# A nanobody against a Caudoviricetes DUF7273 domain-containing protein

The nanobody covered a mostly helical surface of its target, a DUF7273 domain-containing protein from Caudoviricetes, where a patch of leucines lay beside several acidic side chains. All structures and outcomes here are model predictions, and experiments might show something different.

Target sequence: MSYLTPTEHDQRWDLSSELWTVSEELAIDGKPCNAEACAQLAIAVKNGEANILLAQGLLGHYENMIGA

Starting binder sequence: DVQLVESGGGSVQAGGSLRLSCAASGKLSDDANMGWFRQAPGKEREGVAAGNLSDGSLYYADSVKGRFTVSLDNAENTVYLQMNSLKPEDTALYYCAAGQWKSRRSGRGRVTSYWGQGTQVTVSS

The two are predicted to dock like this:
Amino acid sequence: MSYLTPTEHDQRWDLSSELWTVSEELAIDGKPCNAEACAQLAIAVKNGEANILLAQGLLGHYENMIGA
Amino acid sequence: DVQLVESGGGSVQAGGSLRLSCAASGKLSDDANMGWFRQAPGKEREGVAAGNLSDGSLYYADSVKGRFTVSLDNAENTVYLQMNSLKPEDTALYYCAAGQWKSRRSGRGRVTSYWGQGTQVTVSS
Repeated sequence: MSYLTPTEHDQRWDLSSELWTVSEELAIDGKPCNAEACAQLAIAVKNGEANILLAQGLLGHYENMIGA
Repeated sequence: DVQLVESGGGSVQAGGSLRLSCAASGKLSDDANMGWFRQAPGKEREGVAAGNLSDGSLYYADSVKGRFTVSLDNAENTVYLQMNSLKPEDTALYYCAAGQWKSRRSGRGRVTSYWGQGTQVTVSS
């Protein structure tokens, strides 16, 4: 999607922010490769390049990795 | 607590088809999402296809559009993945997942997600 509605823009920015936070937590947790992938997902979400629903599922996957 | 039970994985030659099933054995919210994710050795988990139990909306990764079809049985809290025209690059462990995948504004919350144990799909050339 190259042009976003205001609601979709807000959803993507909120999700990207959450993914970025989890990426930082993964890095602190000693998982730098997963952290990098999660950060790249955050960028893709913000740029309209990732499906929001599938990215929300992956957020859950990355959250489950923290402290594991 | 929700348990997800996957089935239907196996080995197939390129060009073949497989059908995956996943049933939730616990209580999901009426507005839950169910879907399929996959992970090949040495790679990060990626989304494949998903749907919303309430409104039936379906979503696909670009790499599988036209080849894979996700469908939902709302009454049985079950998601299916029909995989056609399989390629060796589709080889992966396929996970069923369910949850309310929504952004949160609180900053410290966790997205509730349930995951199956995975079913192996192997596509040989």

Numbering is sequential along each chain and follows no antibody scheme. In the starting complex, binder framework residue F37 lay against target L54, G57 and L58. Binder R45 and W115 met target H61, and binder E44 hydrogen-bonded to target N34 and Y62. From the binder's CDR loops, N33, A50, Y59 and W101 gathered around target L53, while binder R104 and R110 formed salt bridges with target E63 and E25, respectively.

## CDR2 and CDR3 near target L53 and Q56

Once Y59->R/S103->L was made, the binder was predicted to grip the target far more loosely than the starting design. Binder Y59 had rested on target N51 and L53, and binder S103 had grazed target Q11, D14, E18 and Q56. The mutant could not be placed reliably. A charge beside a leucine and a hydrocarbon among polar groups were both plausible mismatches, but their effects could not be separated.

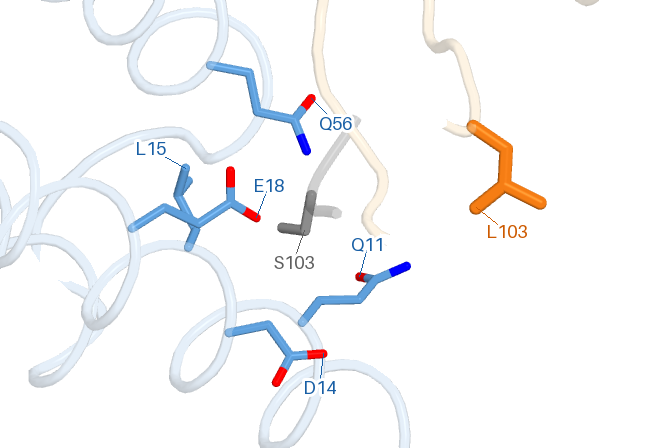
Binder S103->L overlaid on the earlier pose, with the old side chain gray, the new one orange, and target Q11, D14, L15, E18 and Q56 blue. Each close-up shows one of several predicted models, with close polar atoms joined by dashes; the text counts only contacts that most of the models share.

Owing to A50->W/S103->H, the modelled complex weakened greatly. The methyl group of binder A50 had sat against target L53, and no dependable binding arrangement emerged for the mutant. Tryptophan may have been too large for that space, although histidine in place of the lightly engaged binder S103 could also have contributed.

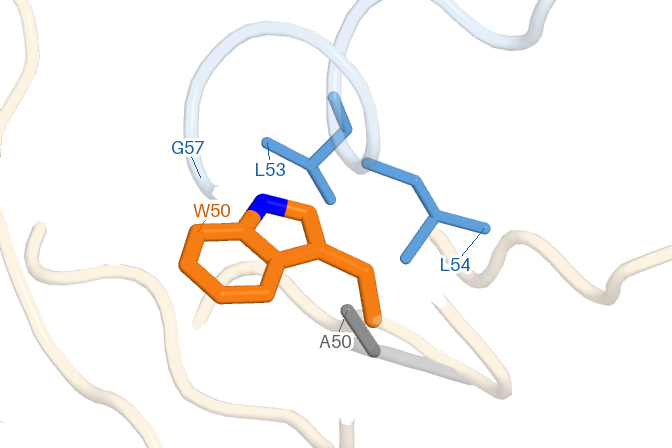
Binder A50->W overlaid on the earlier pose, beside target L53, L54 and G57.

Per the model, A50->M/G51->S probably impaired recognition of the target. Binder M50 still lay against target L53, and S51 only brushed it, as the glycine had. Binder N33 gained a hydrogen bond to target Q56, and binder Y59 reached target L54. However, binder E44 lost target A37 and Y62, and binder R45 lost target L58, suggesting that extra bulk in CDR2 disturbed the seating of the framework.

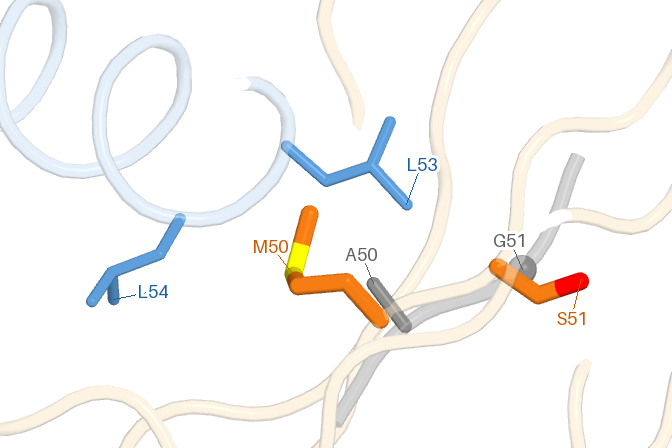
Binder A50->M/G51->S with target L53 and L54.

## The acidic edge and outlying loop positions

After R104->Y/S113->K, the binder was expected to bind much more loosely than the starting design, still the best so far. Binder R104 had made a salt bridge with target E63 and a backbone hydrogen bond to target E18, while binder S113 had skimmed target G60 and N64. The mutant's position on the target was uncertain. Tyrosine could not preserve the salt bridge, but that loss was not shown to be the cause.

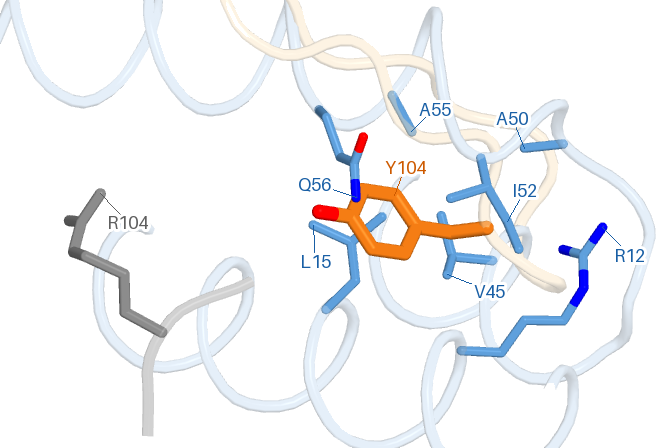
Binder R104->Y overlaid on the earlier pose, with target residues including R12, L15, I52 and Q56.

With M34->R/G107->R in place, the predicted grip was far looser than that of the best design so far. Neither position made a lasting contact with the target before or after mutation. Binder Y59 moved from target L53 to L54, but the contacts did not explain so large a decline.

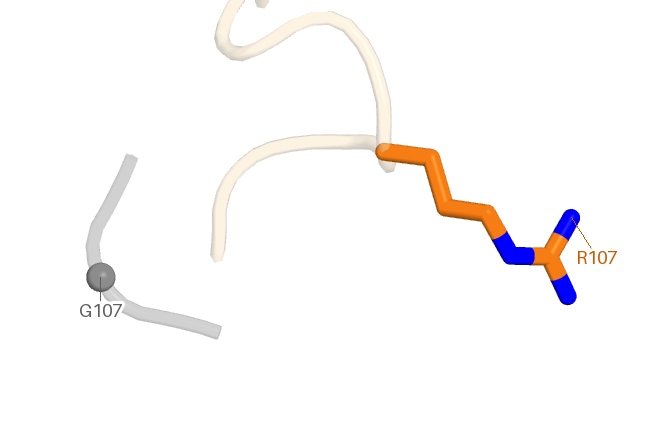
Binder G107->R, with the old binder overlaid on the new pose and no target residue near enough to draw.

Under S29->P/V111->L, the computed complex stayed about as strong as before. Binder position 29 remained out of contact. Binder V111 had lain against target L59 and E63, with a backbone hydrogen bond to the latter, and L111 kept none of this. Binder A50 also lost target L53, while binder R104 settled against target E18. The valine's contacts thus appeared replaceable, but the mutations were not retained.

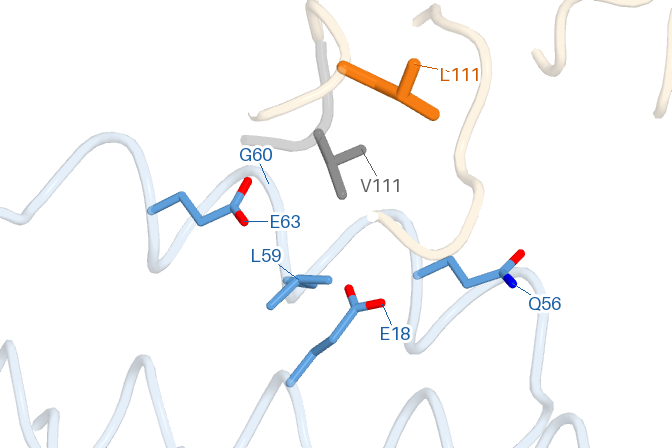
Binder V111->L with target E18, Q56, L59, G60 and E63.

According to the model, R104->K/G109->E probably left recognition intact. Although still positively charged, binder K104 lost the arginine's links to target E18 and E63, and binder position 109 engaged the target as neither glycine nor glutamate. Those links apparently added little, as is common for exposed polar contacts that compete with water. The starting design was kept.

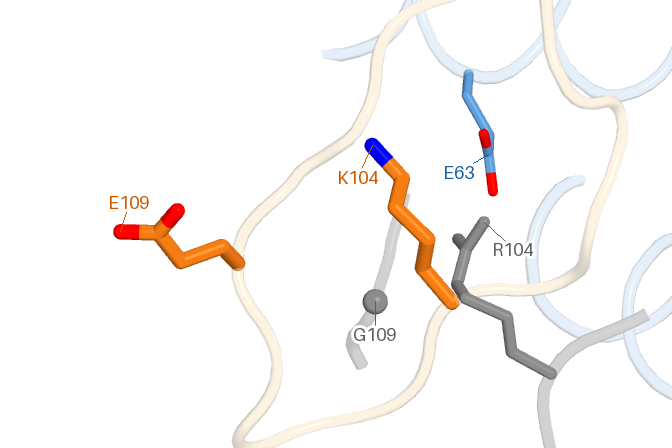
Binder R104->K/G109->E near target E63, with the old binder overlaid on the new pose.

After M34->R/L58->I, the binder was predicted to bind tighter, and this mutant became the best design so far. Neither binder position held a steady target contact in either form. Binder A50 gained contact with target L54, and binder Y59 moved from target L53 to L54, so an indirect effect on loop shape was possible. Because M34->R and the same tyrosine shift had also occurred in a much poorer mutant, neither alone explained the gain. Both mutations were carried forward.

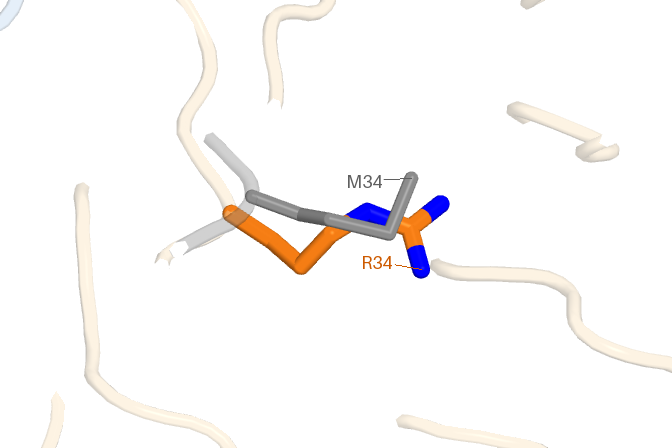
Binder M34->R, with no target residue near enough to draw.

## CDR2 around target N51, L53 and L54

Once N52->K/Y59->L was introduced, the modelled grip was far looser than that of the best design so far. Binder Y59 had covered target N51 and L54, while binder N52 had only grazed target L53. No trustworthy placement was found for the mutant. Leucine may have been a poor substitute for a flat ring, although the added lysine could have shared responsibility.

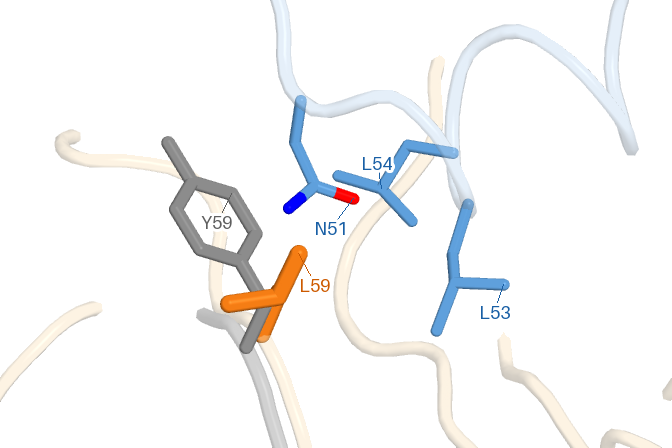
Binder Y59->L overlaid on the earlier pose, with target N51, L53 and L54.

Owing to A50->V/Y59->L, the predicted complex weakened sharply. Binder A50 and Y59 had both met target L54, and the mutant's orientation was too uncertain to assign new contacts. Both replacements were hydrophobic, which suggested that shape mattered here too: branched valine may have crowded the site, while leucine lacked the ring's broad face.

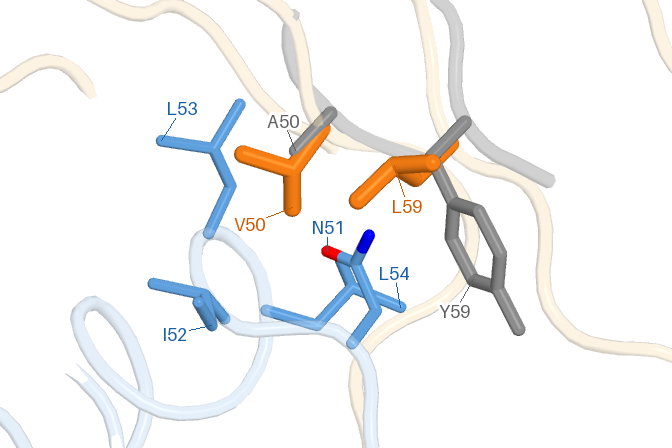
Binder A50->V/Y59->L overlaid on the earlier pose, with target N51, I52, L53 and L54.

Per the model, N33->V/Y59->W probably impaired recognition severely. Binder N33 had lightly touched target L53, and binder Y59 had rested on target N51 and L54. The mutant adopted no reliable bound arrangement. Loss of the polar amide, enlargement of the ring, or both might have spoiled the fit.

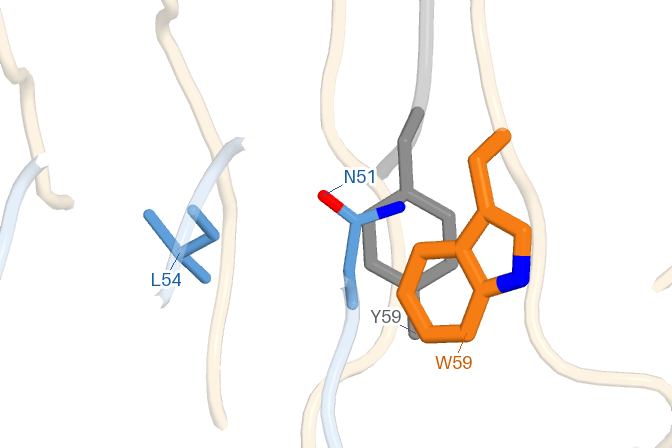
Binder Y59->W with target N51 and L54.

After A50->I/S103->L, binding was expected to be much looser. Binder I50 reached target L53 as well as L54, where alanine had met only the latter, but L103 lost the serine's contact with target D14. The binder shifted, bringing its Y59 onto target L53 and costing its E44 both packing with target N34 and the hydrogen bond to target Y62. As with methionine, a larger residue at position 50 accompanied lost framework contacts, possibly by propping the surfaces apart.

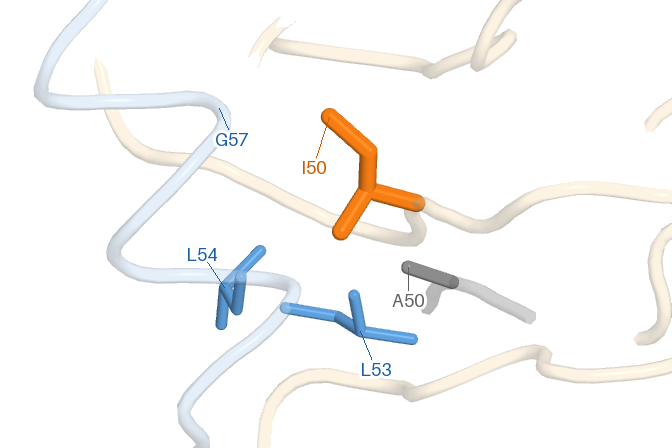
Binder A50->I with target L53, L54 and G57.

## CDR3 and CDR2 along the target helices

Once S106->Y/R110->V was made, the binder was predicted to grip about as tightly as the best design so far, which was kept. Binder position 106 stayed off the target, and V110 replaced the arginine's salt bridge, by then with target E63, with simple packing on that residue. Binder E44 lost its packing on target N34, and binder R104 its backbone hydrogen bond to target E18. Charge pairing at this edge again seemed dispensable.

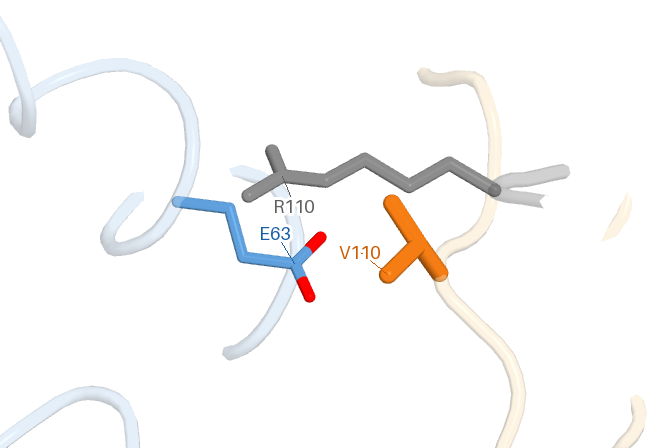
Binder R110->V with target E63.

As a result of Y59->W/S106->T, the computed complex weakened. Binder W59 covered target N51 and L54 as tyrosine had, and position 106 remained unengaged. Binder R45 gained a hydrogen bond to target H61, binder R110 a salt bridge with target E25, and binder W115 contact with target G57. The losses at binder E44 and R104 matched those of the preceding, neutral mutant, so the contacts did not explain the decline. An imperfect fit of the larger ring was one possibility.

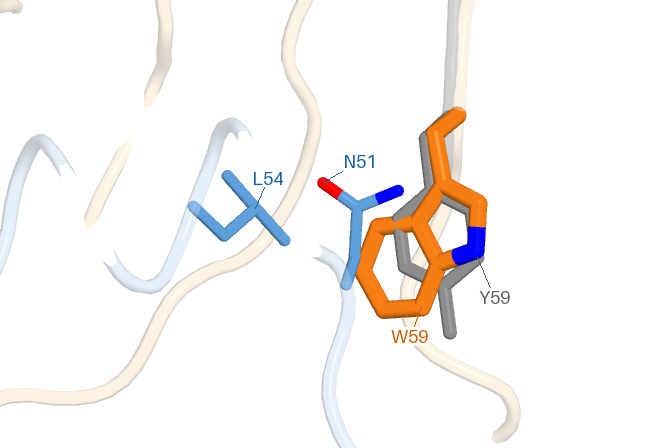
Binder Y59->W beside target N51 and L54.

In the model, G51->P/N52->T probably caused a large loss of recognition. Both original binder residues had only brushed target L53, and the mutant could not be positioned with confidence. Proline restricts the backbone and threonine branches close to it, so a distorted CDR2 seemed a likelier cause than the loss of such faint contacts.

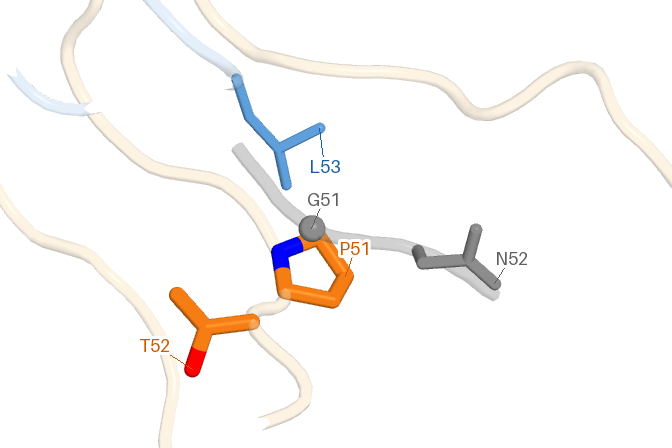
Binder G51->P/N52->T overlaid on the earlier pose, near target L53.

After G99->W/R105->G, the binder was predicted to bind far tighter. Binder G99 had made no steady contact, whereas W99 lay across target L53, Q56 and G57 and hydrogen-bonded to the backbone of target L53. A glycine such as target G57 leaves a helix's backbone exposed, which may have suited a flat indole with a hydrogen-bond donor. R105->G removed only a glancing contact with target E18.

The pose also shifted. Binder W101 gave up target G57 and its backbone hydrogen bond to target Q56, and reached target D14 and L15. Binder N33 gained a hydrogen bond to target Q56, while binder E44 lost its packing on target N34. The new tryptophan offered a plausible explanation, but its effect was not isolated from any flexibility added by G105. Both mutations passed into the new best design so far.

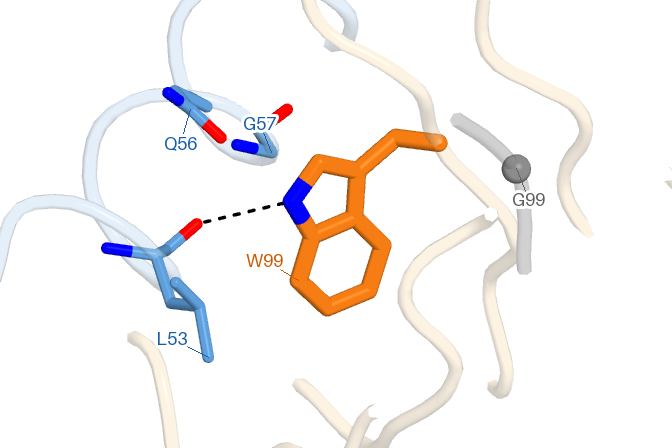
Binder G99->W with target L53, Q56 and G57.

With Y59->F/G109->N in place, the modelled grip was about as tight as that of the best design so far, and the mutations were not adopted. Binder F59 kept the contacts with target N51 and L54, implying that the ring mattered more than the hydroxyl. Binder position 109 exchanged a faint touch on target E18 for one on target E63, and binder N33 lost its hydrogen bond to target Q56 at no evident cost.

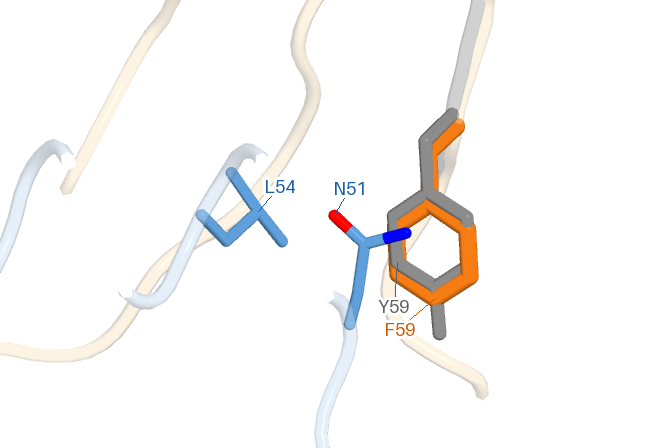
Binder Y59->F with target N51 and L54.

## The whole interface

The best design overall carried M34->R/L58->I/G99->W/R105->G. It was predicted to bind far better than the starting design, with a confidently modelled interface.

Final binder sequence: DVQLVESGGGSVQAGGSLRLSCAASGKLSDDANRGWFRQAPGKEREGVAAGNLSDGSIYYADSVKGRFTVSLDNAENTVYLQMNSLKPEDTALYYCAAWQWKSRGSGRGRVTSYWGQGTQVTVSS

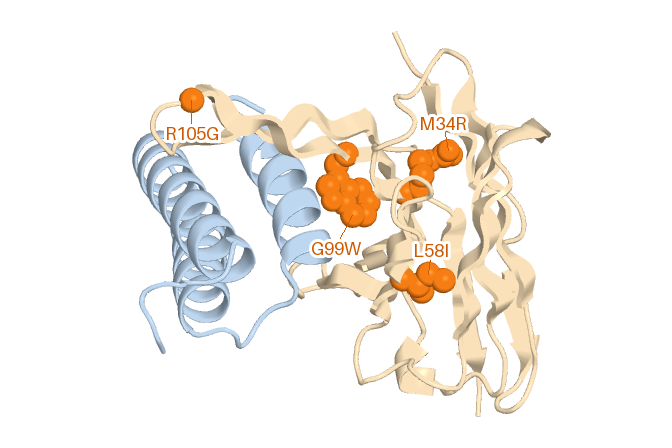
The whole final complex, with the target pale blue, the binder pale orange and the side chains that differ from the start as orange spheres.

The predictions favored broad aromatic coverage of the target helix from L53 to H61. Binder W99 covered target L53, Q56 and G57, while binder W101 spanned target Q56 and L59 and, on another helix, D14, L15 and E18. The unmutated framework supplied F37, R45 and W115 along target L54 to H61, and E44 as a hydrogen-bond partner for target N34 and Y62.

In CDR2, the predictions favored tyrosine or phenylalanine at binder position 59, against target N51 and L54, and the small residues A50 and G51. Mutants that enlarged binder A50, replaced G51, N52 or S103, or put arginine, leucine or tryptophan at position 59 all fared worse in the model. Those changes appeared best avoided, although each was made alongside another mutation. Binder R108 paired with target E18 in the final complex, but the salt bridges of binder R104 and R110 had been lost with little predicted effect, suggesting that a close fit on the leucine patch mattered more than charge pairing at the acidic edge.